The target is lithostathine-1-alpha-like, from Rajidae.

Target sequence, possibly one domain of the protein: MPAASYTKDNVFIRAEKTWIEAQNFCRVEHSDLVSIQSLEENALVAQVLQSDMPAWIGLFNRHQSEYSWMWANGDEFIYSNWDNFYPMDYATMSVCVIMLNGRWKDVPCDFKFSFVCYRG

Starting nanobody sequence, numbered sequentially: EVQLVESGGGLVQAGGSLRLSCAASGRTSSIYKMGWFRQAPGKERTFVARINWSGNITYYADSVKGRFTISRDNAKNTVYLQMNSLKPEDTAIYYCAALVELREPDFEDYWGQGTQVTVSS

Modelled complex:
């Protein structure tokens, strides 16, 4: 965990895209959709967003034969900050995750939101 | 808007039982989930139990599994929490909450004022 690796910048992109479109944008222009591994990182991501503006983060769940949350960049799923009553019960569809007011909500991936990339 | 009113809290000895009720009024047709959360003194509010609208599916925190039962009376828009084998650690303010669908994928949660449960040893 060298000093260079922890200087990543969170970049809020104000453009309405599906999760896949947002991920592609982040991978071309930056590194990936943001991954959040701690309360401190969650707060840093929340800082780049305005209140009441939902934004995609890099978390998703394919909901196939295995129910598991995964980060787009491959990070382990070790921290969560779900909003009350979340995650929702979307038993038969893939879902993706937005941040709204610092808390996480799973939603269908084909809705369009702004999003947060990181640059590592 | 949805209003939630809890009742049934009180003082009970360890090993005892209480039944909490939560009556919902207002735009109750848009309720998607209802549940109970609790907050002990000096602690953060934590999940206790919830019931999903579809299929009457229930979920429980590990600390209450086997002791608490959430149920729903659809005719009265009321959710119950039957709390058995109470422990001093269950002492908290218990809040009823409802997750209400505004417009897909937008949901909003509404909260009651809370009811105190105190379990004496």
């Amino acid at each position: 965990m060298p000093a260079a690796s922890y200087t990543k910048d969170n970049v809020f992109i104000r453009a309405e895209k599906t999760w896949i479109e947002a991920q592609n944008f982040c991978r071309v222009e930056h590194s990936d959709l943001v991954s959040i591994q701690s309360l401190e990182e969650n707060a840093l991501v929340a800082q780049v967003l305005q209140s009441d503006m939902p934004a995609w983060i890099g978390l998703f769940n394919r909901h196939q034969s295995e129910y598991s949350w995964m980060w787009a960049n491959g990070d382990e799923f070790i921290y969560s900050n779900w909003d009350n009553f979340y995650p929702m019960d979307y038993a038969t569809m893939s879902v993706c995750v937005i941040m709204l007011n610092g808390r996480w909500k799973d939603v269908p991936c084909d809705f369009k939101f702004s999003f947060v990339c990181y640059r590592g | 808007e949805v209003q939630l009113v809890e009742s049934g809290g009180g003082l009970v000895q360890a090993g005892g039982s209480l039944r909490l009720s939560c009556a919902a009024s207002g735009r109750t047709s848009s309720i998607y989930k209802m549940g109970w959360f609790r907050q002990a003194p000096g602690k953060e509010r934590t999940f206790v139990a919830r019931i999903n609208w579809s299929g009457n599916i229930t979920y429980y925190a590990d600390s209450v599994k086997g002791r608490f039962t959430i149920s729903r009376d659809n005719a009265k828009n009321t959710v119950y929490l039957q709390m058995n084998s109470l422990k001093p650690e269950d002492t908290a303010i218990y809040y009823c909450a409802a997750l209400v669908e505004l417009r897909e994928p937008d949901f909003e949660d509404y909260w009651g004022q809370g009811t105190q449960v105190t379990v004496s040893s």

All structures and binding outcomes here are computational predictions, and none has been measured.

The first trial made the swaps Tyr59Lys/Pro105Phe, and predicted affinity improved. In the binder's CDR3, Pro105 had rested against the target's Val107 and Phe111. The phenylalanine kept the Phe111 contact and traded Val107 for Tyr90, Met93 and Pro108, although its neighbor Glu104 lost touch with Phe111. In CDR2, Tyr59 had only grazed the target's Asp89, and the lysine found no steady partner. An aromatic ring covering a largely hydrophobic patch was the likelier source of the gain, though the swaps were not separated. This design became the baseline.

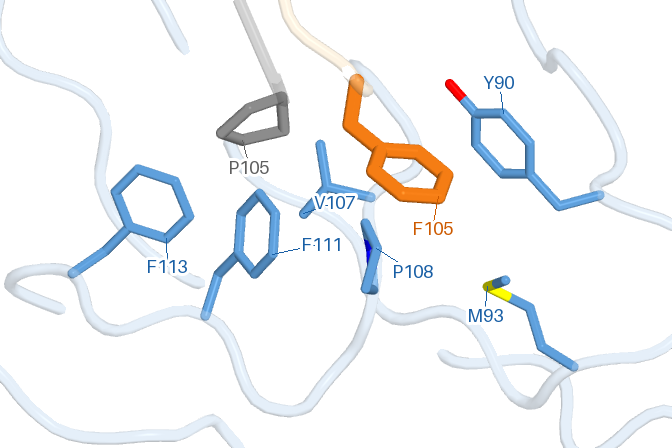
Pro105Phe near the target's Tyr90, Met93, Pro108 and Phe111, with the old side chain gray, the new one orange and target residues blue. Here and below, any dashes link polar atoms that lie close in one sampled model; some don't hold up in repeat predictions, and the text doesn't count them.

Next came Leu99Tyr/Phe107Ile/Asp109Leu, all in CDR3. Were these adopted, the target would be expected to be held far more weakly. The variant could not be placed reliably on the target, so its contacts were unknown. In the baseline, Leu99 lay against the target's Phe85 and Met88, and Phe107 also met Met88. Crowding at 99 or loss of the ring at 107 may have disturbed that fit. The swaps were dropped.

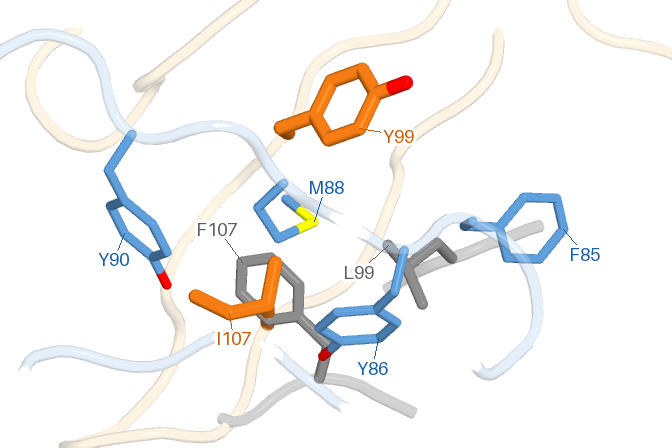
Phe107Ile and Leu99Tyr beside the target's Phe85, Tyr86, Met88 and Tyr90.

Carrying Lys33Tyr/Asp109Thr, the binder was predicted to bind much like the baseline. Lys33, in CDR1, had leaned on the target's Phe85 and hydrogen-bonded to its backbone. Tyrosine touched both Phe85 and Met88, bonding to the Met88 backbone instead. Thr109 settled against the target's Asn84 and Phe85, which aspartate had only brushed, and the binder's Arg50 and Lys59 gained salt bridges to Asp89. The contacts did not explain why these additions brought no clear benefit. The baseline stayed.

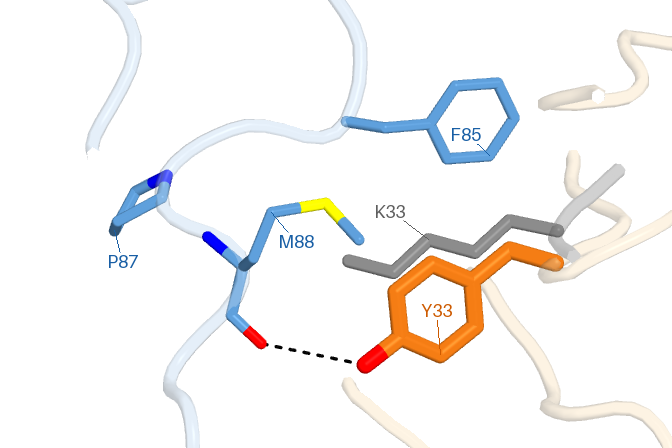
Lys33Tyr with the target's Phe85, Pro87 and Met88.

With Tyr32Leu/Gly35Val/Asp109Gln, computed binding came out far weaker than for the baseline. In CDR1, leucine hardly reached the target's Met88, which Tyr32 had covered. Val35 and Gln109 both pressed on the target's Phe85, as did the framework's Trp111, and Lys33 gained Met88, but the binder's Arg50 lost its packing with Phe85. Filling the space left by glycine may have nudged that target ring out of its preferred seat. None of the swaps was kept.

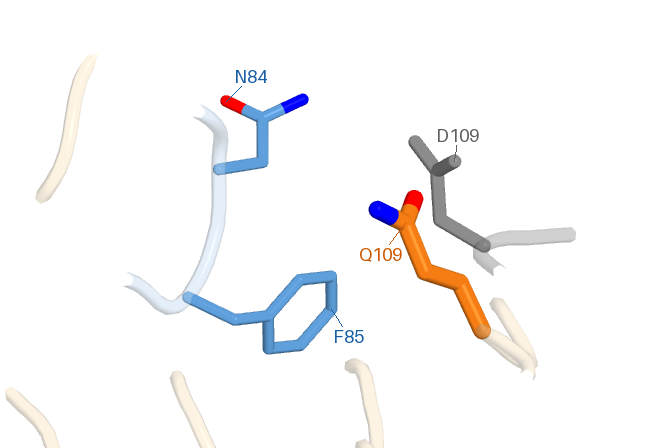
Asp109Gln next to the target's Asn84 and Phe85.

The following trial changed CDR3 with Leu99Ala/Glu108Lys/Asp109Thr, which seemed to leave predicted affinity higher. Alanine at 99 gave up the target's Met88 but kept Phe85, while the binder's Lys33 picked up Met88 and its Phe107 reached Tyr90. Thr109 made firmer contact with Phe85 than aspartate had, and position 108 had no lasting partner before or after. A smaller residue at 99 may have let its neighbors close in, and threonine placed no charge beside the target's ring. The three swaps entered the baseline together, their separate contributions unknown.

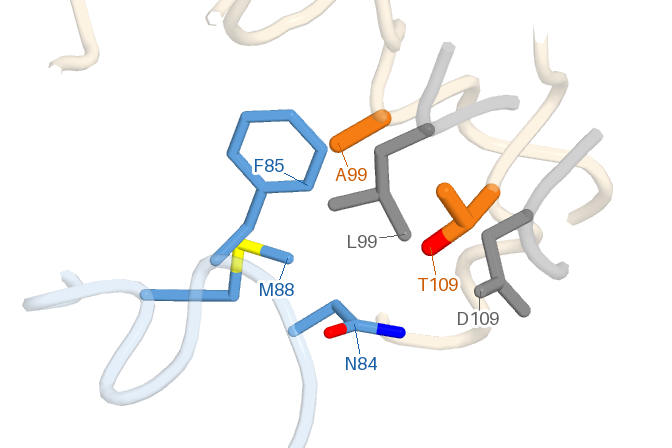
Leu99Ala and Asp109Thr with the target's Asn84, Phe85 and Met88.

After Lys33Arg/Gly35Thr/Phe107Leu, the modelled interface was plausibly much less stable. No dependable binding geometry emerged. Lys33 had been hydrogen-bonding to the target backbone at Phe85 and Pro87, and Phe107 had spanned the target's Met88 and Tyr90. Arginine preserves charge and leucine preserves hydrophobicity, but neither preserves shape, and threonine added bulk near Phe85. Any of these could have mattered, and the baseline was retained.

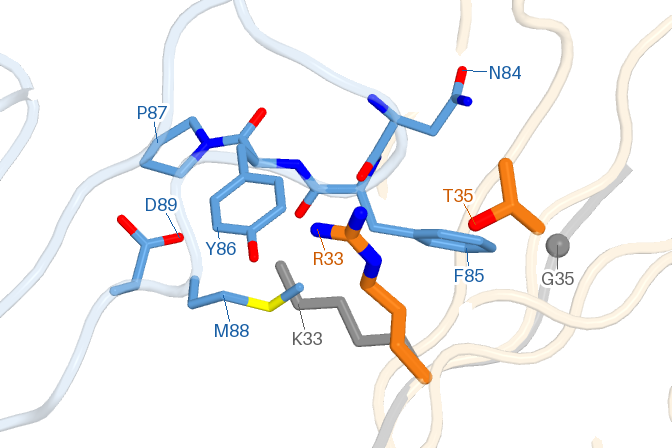
Lys33Arg and Gly35Thr laid onto the baseline's pose, near target residues Asn84 through Asp89.

For Lys33Phe/Lys59Ala, predicted affinity was compromised. Phe33 still lay against the target's Phe85 and Met88, but with no polar group it could not replace lysine's hydrogen bonds. The binder's Arg50 gained a bond to the target's Pro87 backbone, evidently too little to compensate. Since neither residue at 59 made steady contact, the missing hydrogen-bond donor at 33 was the more likely cause. The pair was set aside.

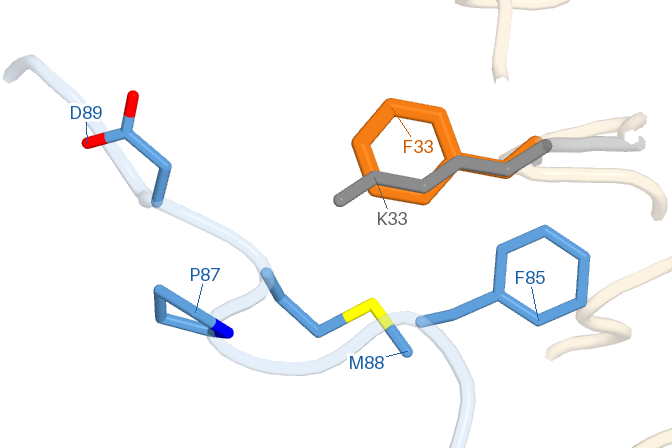
Lys33Phe among the target's Phe85, Pro87, Met88 and Asp89.

Should Tyr32Ile/Arg50Tyr/Phe105Gln be adopted, the model indicated, the target would be held far more weakly. Ile32 scarcely met the target's Met88. In CDR2, Tyr50 still touched the target's Phe85 but lacked arginine's hydrogen bond to that backbone. Gln105 kept the target's Tyr90 and Pro108 while losing Met93 and Phe111, as might be expected of a polar amide replacing a broad nonpolar ring. Each swap gave something up, so none could be singled out, and the baseline stood.

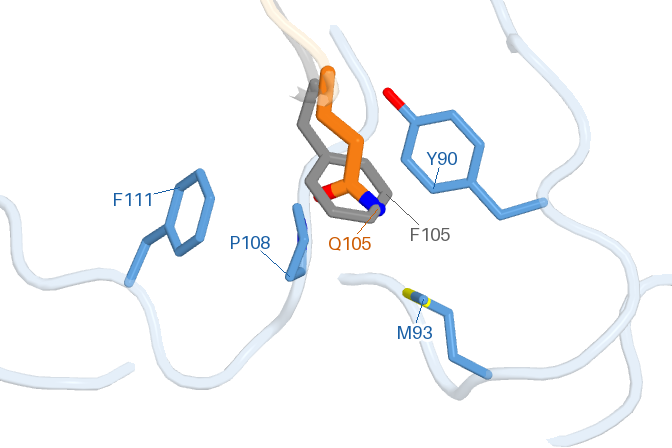
Phe105Gln facing the target's Tyr90, Met93, Pro108 and Phe111.

Bearing Gly35Val/Phe107Tyr, the binder was computed to bind far worse than the baseline. Its position on the target was uncertain. Tyrosine added only a hydroxyl to the ring that had met the target's Met88 and Tyr90, but a hydroxyl is costly to bury without a partner. Valine again introduced a branched side chain where Gly35 had just skimmed the target's Phe85. Either could have been responsible, and both were discarded.

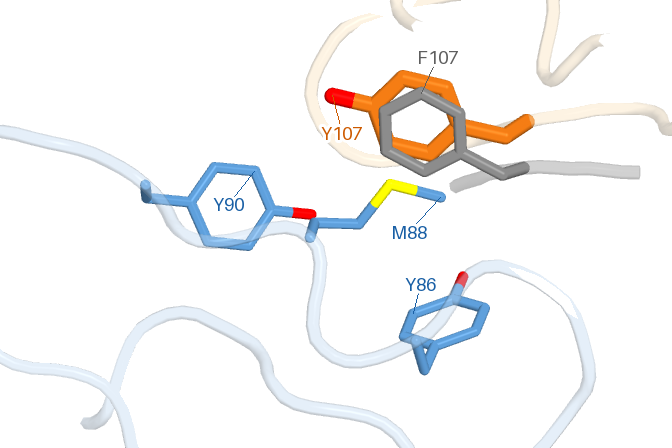
Phe107Tyr alongside the target's Tyr86, Met88 and Tyr90.

With Tyr32Trp/Gly35Glu/Ala99Val, predicted binding came out much weaker than for the baseline. The model settled on no trustworthy complex. All three swaps enlarged binder residues, one beside the target's Met88 and two beside its Phe85, and glutamate also brought a charge toward that nonpolar ring. Overcrowding was a reasonable guess. The baseline was unchanged.

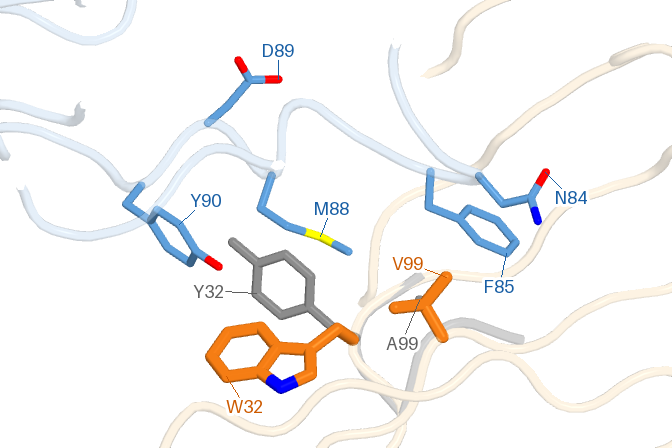
Tyr32Trp and Ala99Val laid onto the baseline's pose, near the target's Asn84, Phe85, Met88 and Tyr90.

The pair Lys33Ile/Ala97Trp appeared to leave modelled affinity far lower. Here too the binding arrangement was unresolved. Isoleucine could not supply the hydrogen bonds that Lys33 had made to the target backbone. Ala97, at the base of CDR3, already touched the target's Phe85 with just a methyl group, so there was probably little room for tryptophan. Neither swap went forward.

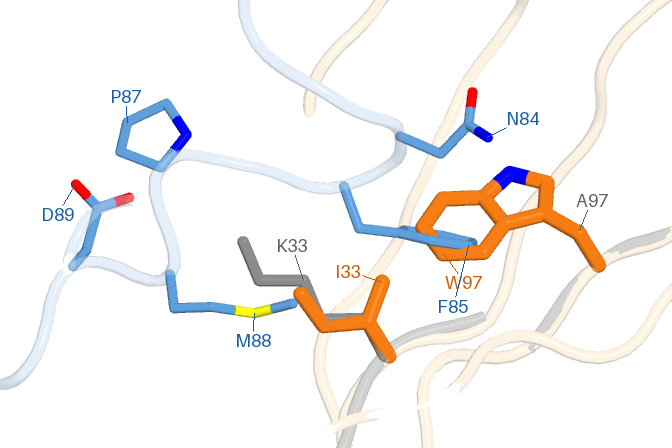
Lys33Ile and Ala97Trp laid onto the baseline's pose, near the target's Asn84, Phe85, Pro87 and Met88.

The interface after Ala98Pro/Phe107Met was predicted to be far less stable. There was no credible placement from which to read new contacts. The binder's Ala98 had hardly touched the target's Phe85, but proline restricts the backbone and might have distorted the start of CDR3. Flexible methionine may also have been a poor substitute for a flat ring against the target's Met88 and Tyr90. The baseline remained in place.

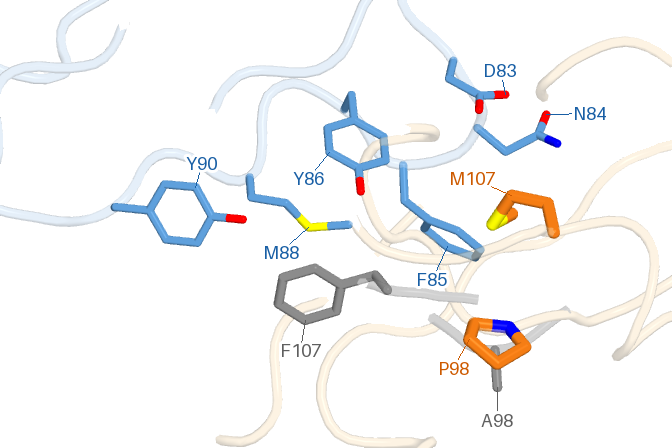
Phe107Met and Ala98Pro laid onto the baseline's pose, near the target's Phe85, Tyr86, Met88 and Tyr90.

Another trial combined Lys33Tyr/Asn52Arg/Ser54Asn, and computed affinity improved. Tyr33 maintained the packing against the target's Phe85 and Met88, and exchanged lysine's backbone hydrogen bonds for one to Met88. The binder's Arg50 took over bonding to the target's Pro87 backbone. Unlike phenylalanine, tyrosine offered both a ring and a donor, which seemed to suit this stretch of exposed backbone and nonpolar side chains. Yet Lys33Tyr had earlier been part of a tie, so the CDR2 swaps at 52 and 54, despite making no steady contact, or the changed CDR3 may have contributed. All three joined the baseline.

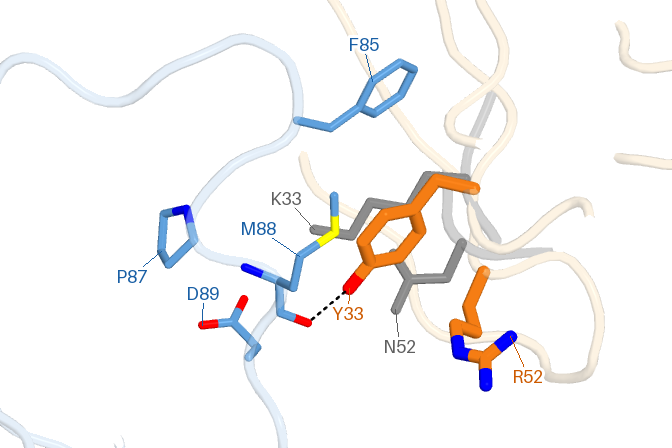
Lys33Tyr and Asn52Arg with the target's Phe85, Pro87, Met88 and Asp89.

If Tyr32His/Tyr33His/Phe107Trp were adopted, the predicted hold on the target would be far weaker. Both histidines lost the target's Met88: His32 had no steady contact, and His33 kept only Phe85, without the backbone hydrogen bond. Trp107 still met Met88, added the target's Tyr86 and hydrogen-bonded to Tyr90. The smaller, more polar CDR1 rings probably cost more than tryptophan could return, though its own effect was not isolated. The swaps were not retained.

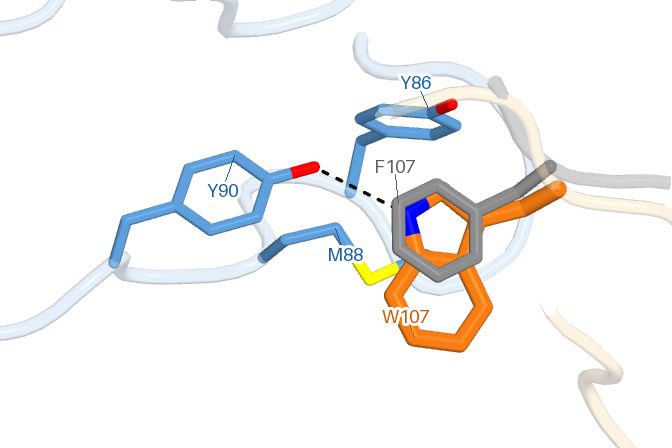
Phe107Trp against the target's Tyr86, Met88 and Tyr90.

Carrying Asn56Asp/Ile57Thr, the binder was expected to bind about as well as the baseline. Neither CDR2 position engaged the target steadily before or after, which probably explained why an added charge and a more polar side chain made so little difference. The baseline was kept.

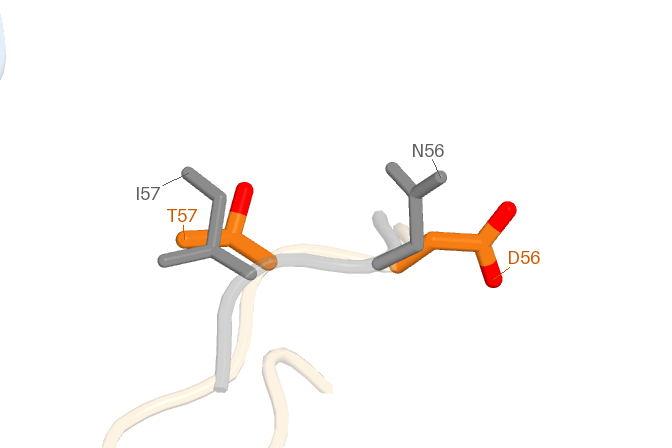
Asn56Asp and Ile57Thr, with no target residue close enough to be drawn.

With Tyr32Phe/Tyr33Asn/Phe107Asn, modelled binding came out far weaker than for the baseline. The variant's docking was too uncertain to interpret. All three original rings had touched the target's Met88, and two became small polar amides. That loss of nonpolar surface seemed a likelier cause than removing the hydroxyl at 32. These swaps were also left behind.

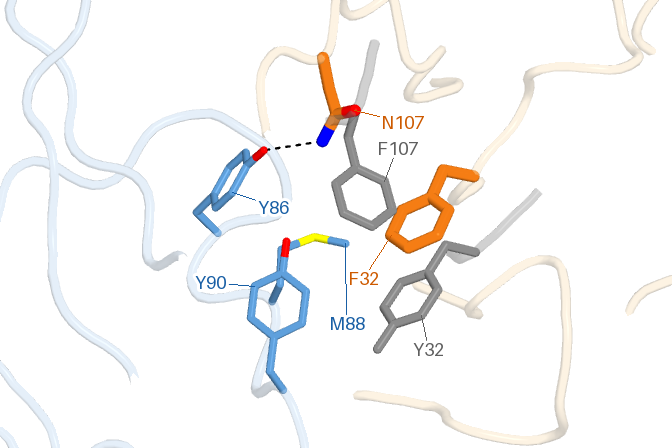
Phe107Asn and Tyr32Phe near the target's Tyr86, Met88 and Tyr90.

It seemed that Gly35Phe/Arg50Leu/Phe105Ile left predicted affinity much lower. No convincing complex was obtained. Leucine could reproduce neither Arg50's hydrogen bonds to the target backbone at Phe85 and Pro87 nor its salt bridge with Asp89. Isoleucine offered less surface to the patch that Phe105 had covered, and a ring at 35 may have competed for space with the target's Phe85. The baseline stayed as it was.

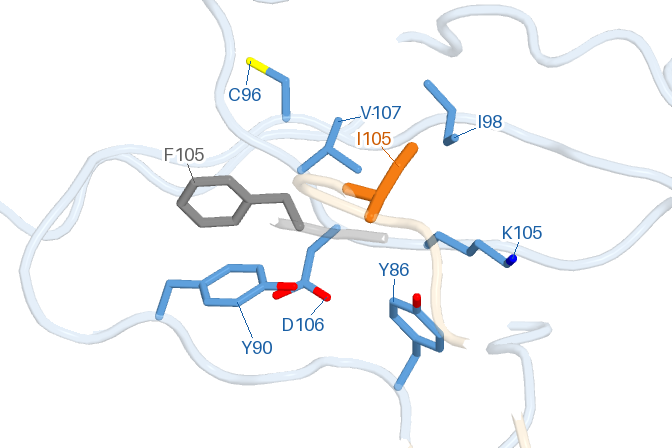
Phe105Ile laid onto the baseline's pose, near the target's Tyr86, Tyr90, Ile98 and Val107.

The best design overall was the baseline carrying Lys33Tyr/Asn52Arg/Ser54Asn/Tyr59Lys/Leu99Ala/Pro105Phe/Glu108Lys/Asp109Thr. It was predicted to bind far better than the starting nanobody, with a confidently modelled interface.

Final sequence: EVQLVESGGGLVQAGGSLRLSCAASGRTSSIYYMGWFRQAPGKERTFVARIRWNGNITKYADSVKGRFTISRDNAKNTVYLQMNSLKPEDTAIYYCAAAVELREFDFKTYWGQGTQVTVSS

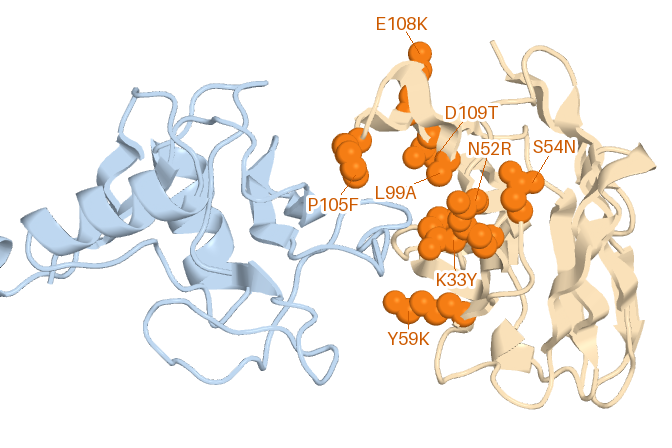
The whole final complex, with the target pale blue, the binder pale orange and side chains that differ from the start as orange spheres.

The predictions favored a binder built around the target's loop from Asn84 to Tyr90. The target's Phe85 was best accommodated by small binder residues, namely Gly35, Ala97, Ala99 and Thr109, alongside the framework's Phe37, while Trp111 met the adjacent Asn84. The target's Met88 suited the rings of Tyr32, Tyr33 and Phe107, the last also reaching Tyr90. Phenylalanine at 105 was favored for the patch formed by the target's Tyr90, Met93, Pro108 and Phe111.

The preferred polar contacts came from long hydrogen-bond donors, tyrosine or lysine at 33 and arginine at 50, which reached the loop's backbone. Arg50 also paired with the target's Asp89, and the framework's Glu44 with its Arg103. Binder positions 56 and 57 appeared tolerant of change.

The predictions argued against adding bulk at 35 or 97, placing proline at 98, removing the donor at 33, or replacing Tyr32, Arg50, Phe105 or Phe107. Because those swaps always came in combination, the evidence was strongest where many different substitutions all accompanied large predicted losses, as at Tyr32, Gly35 and Phe107.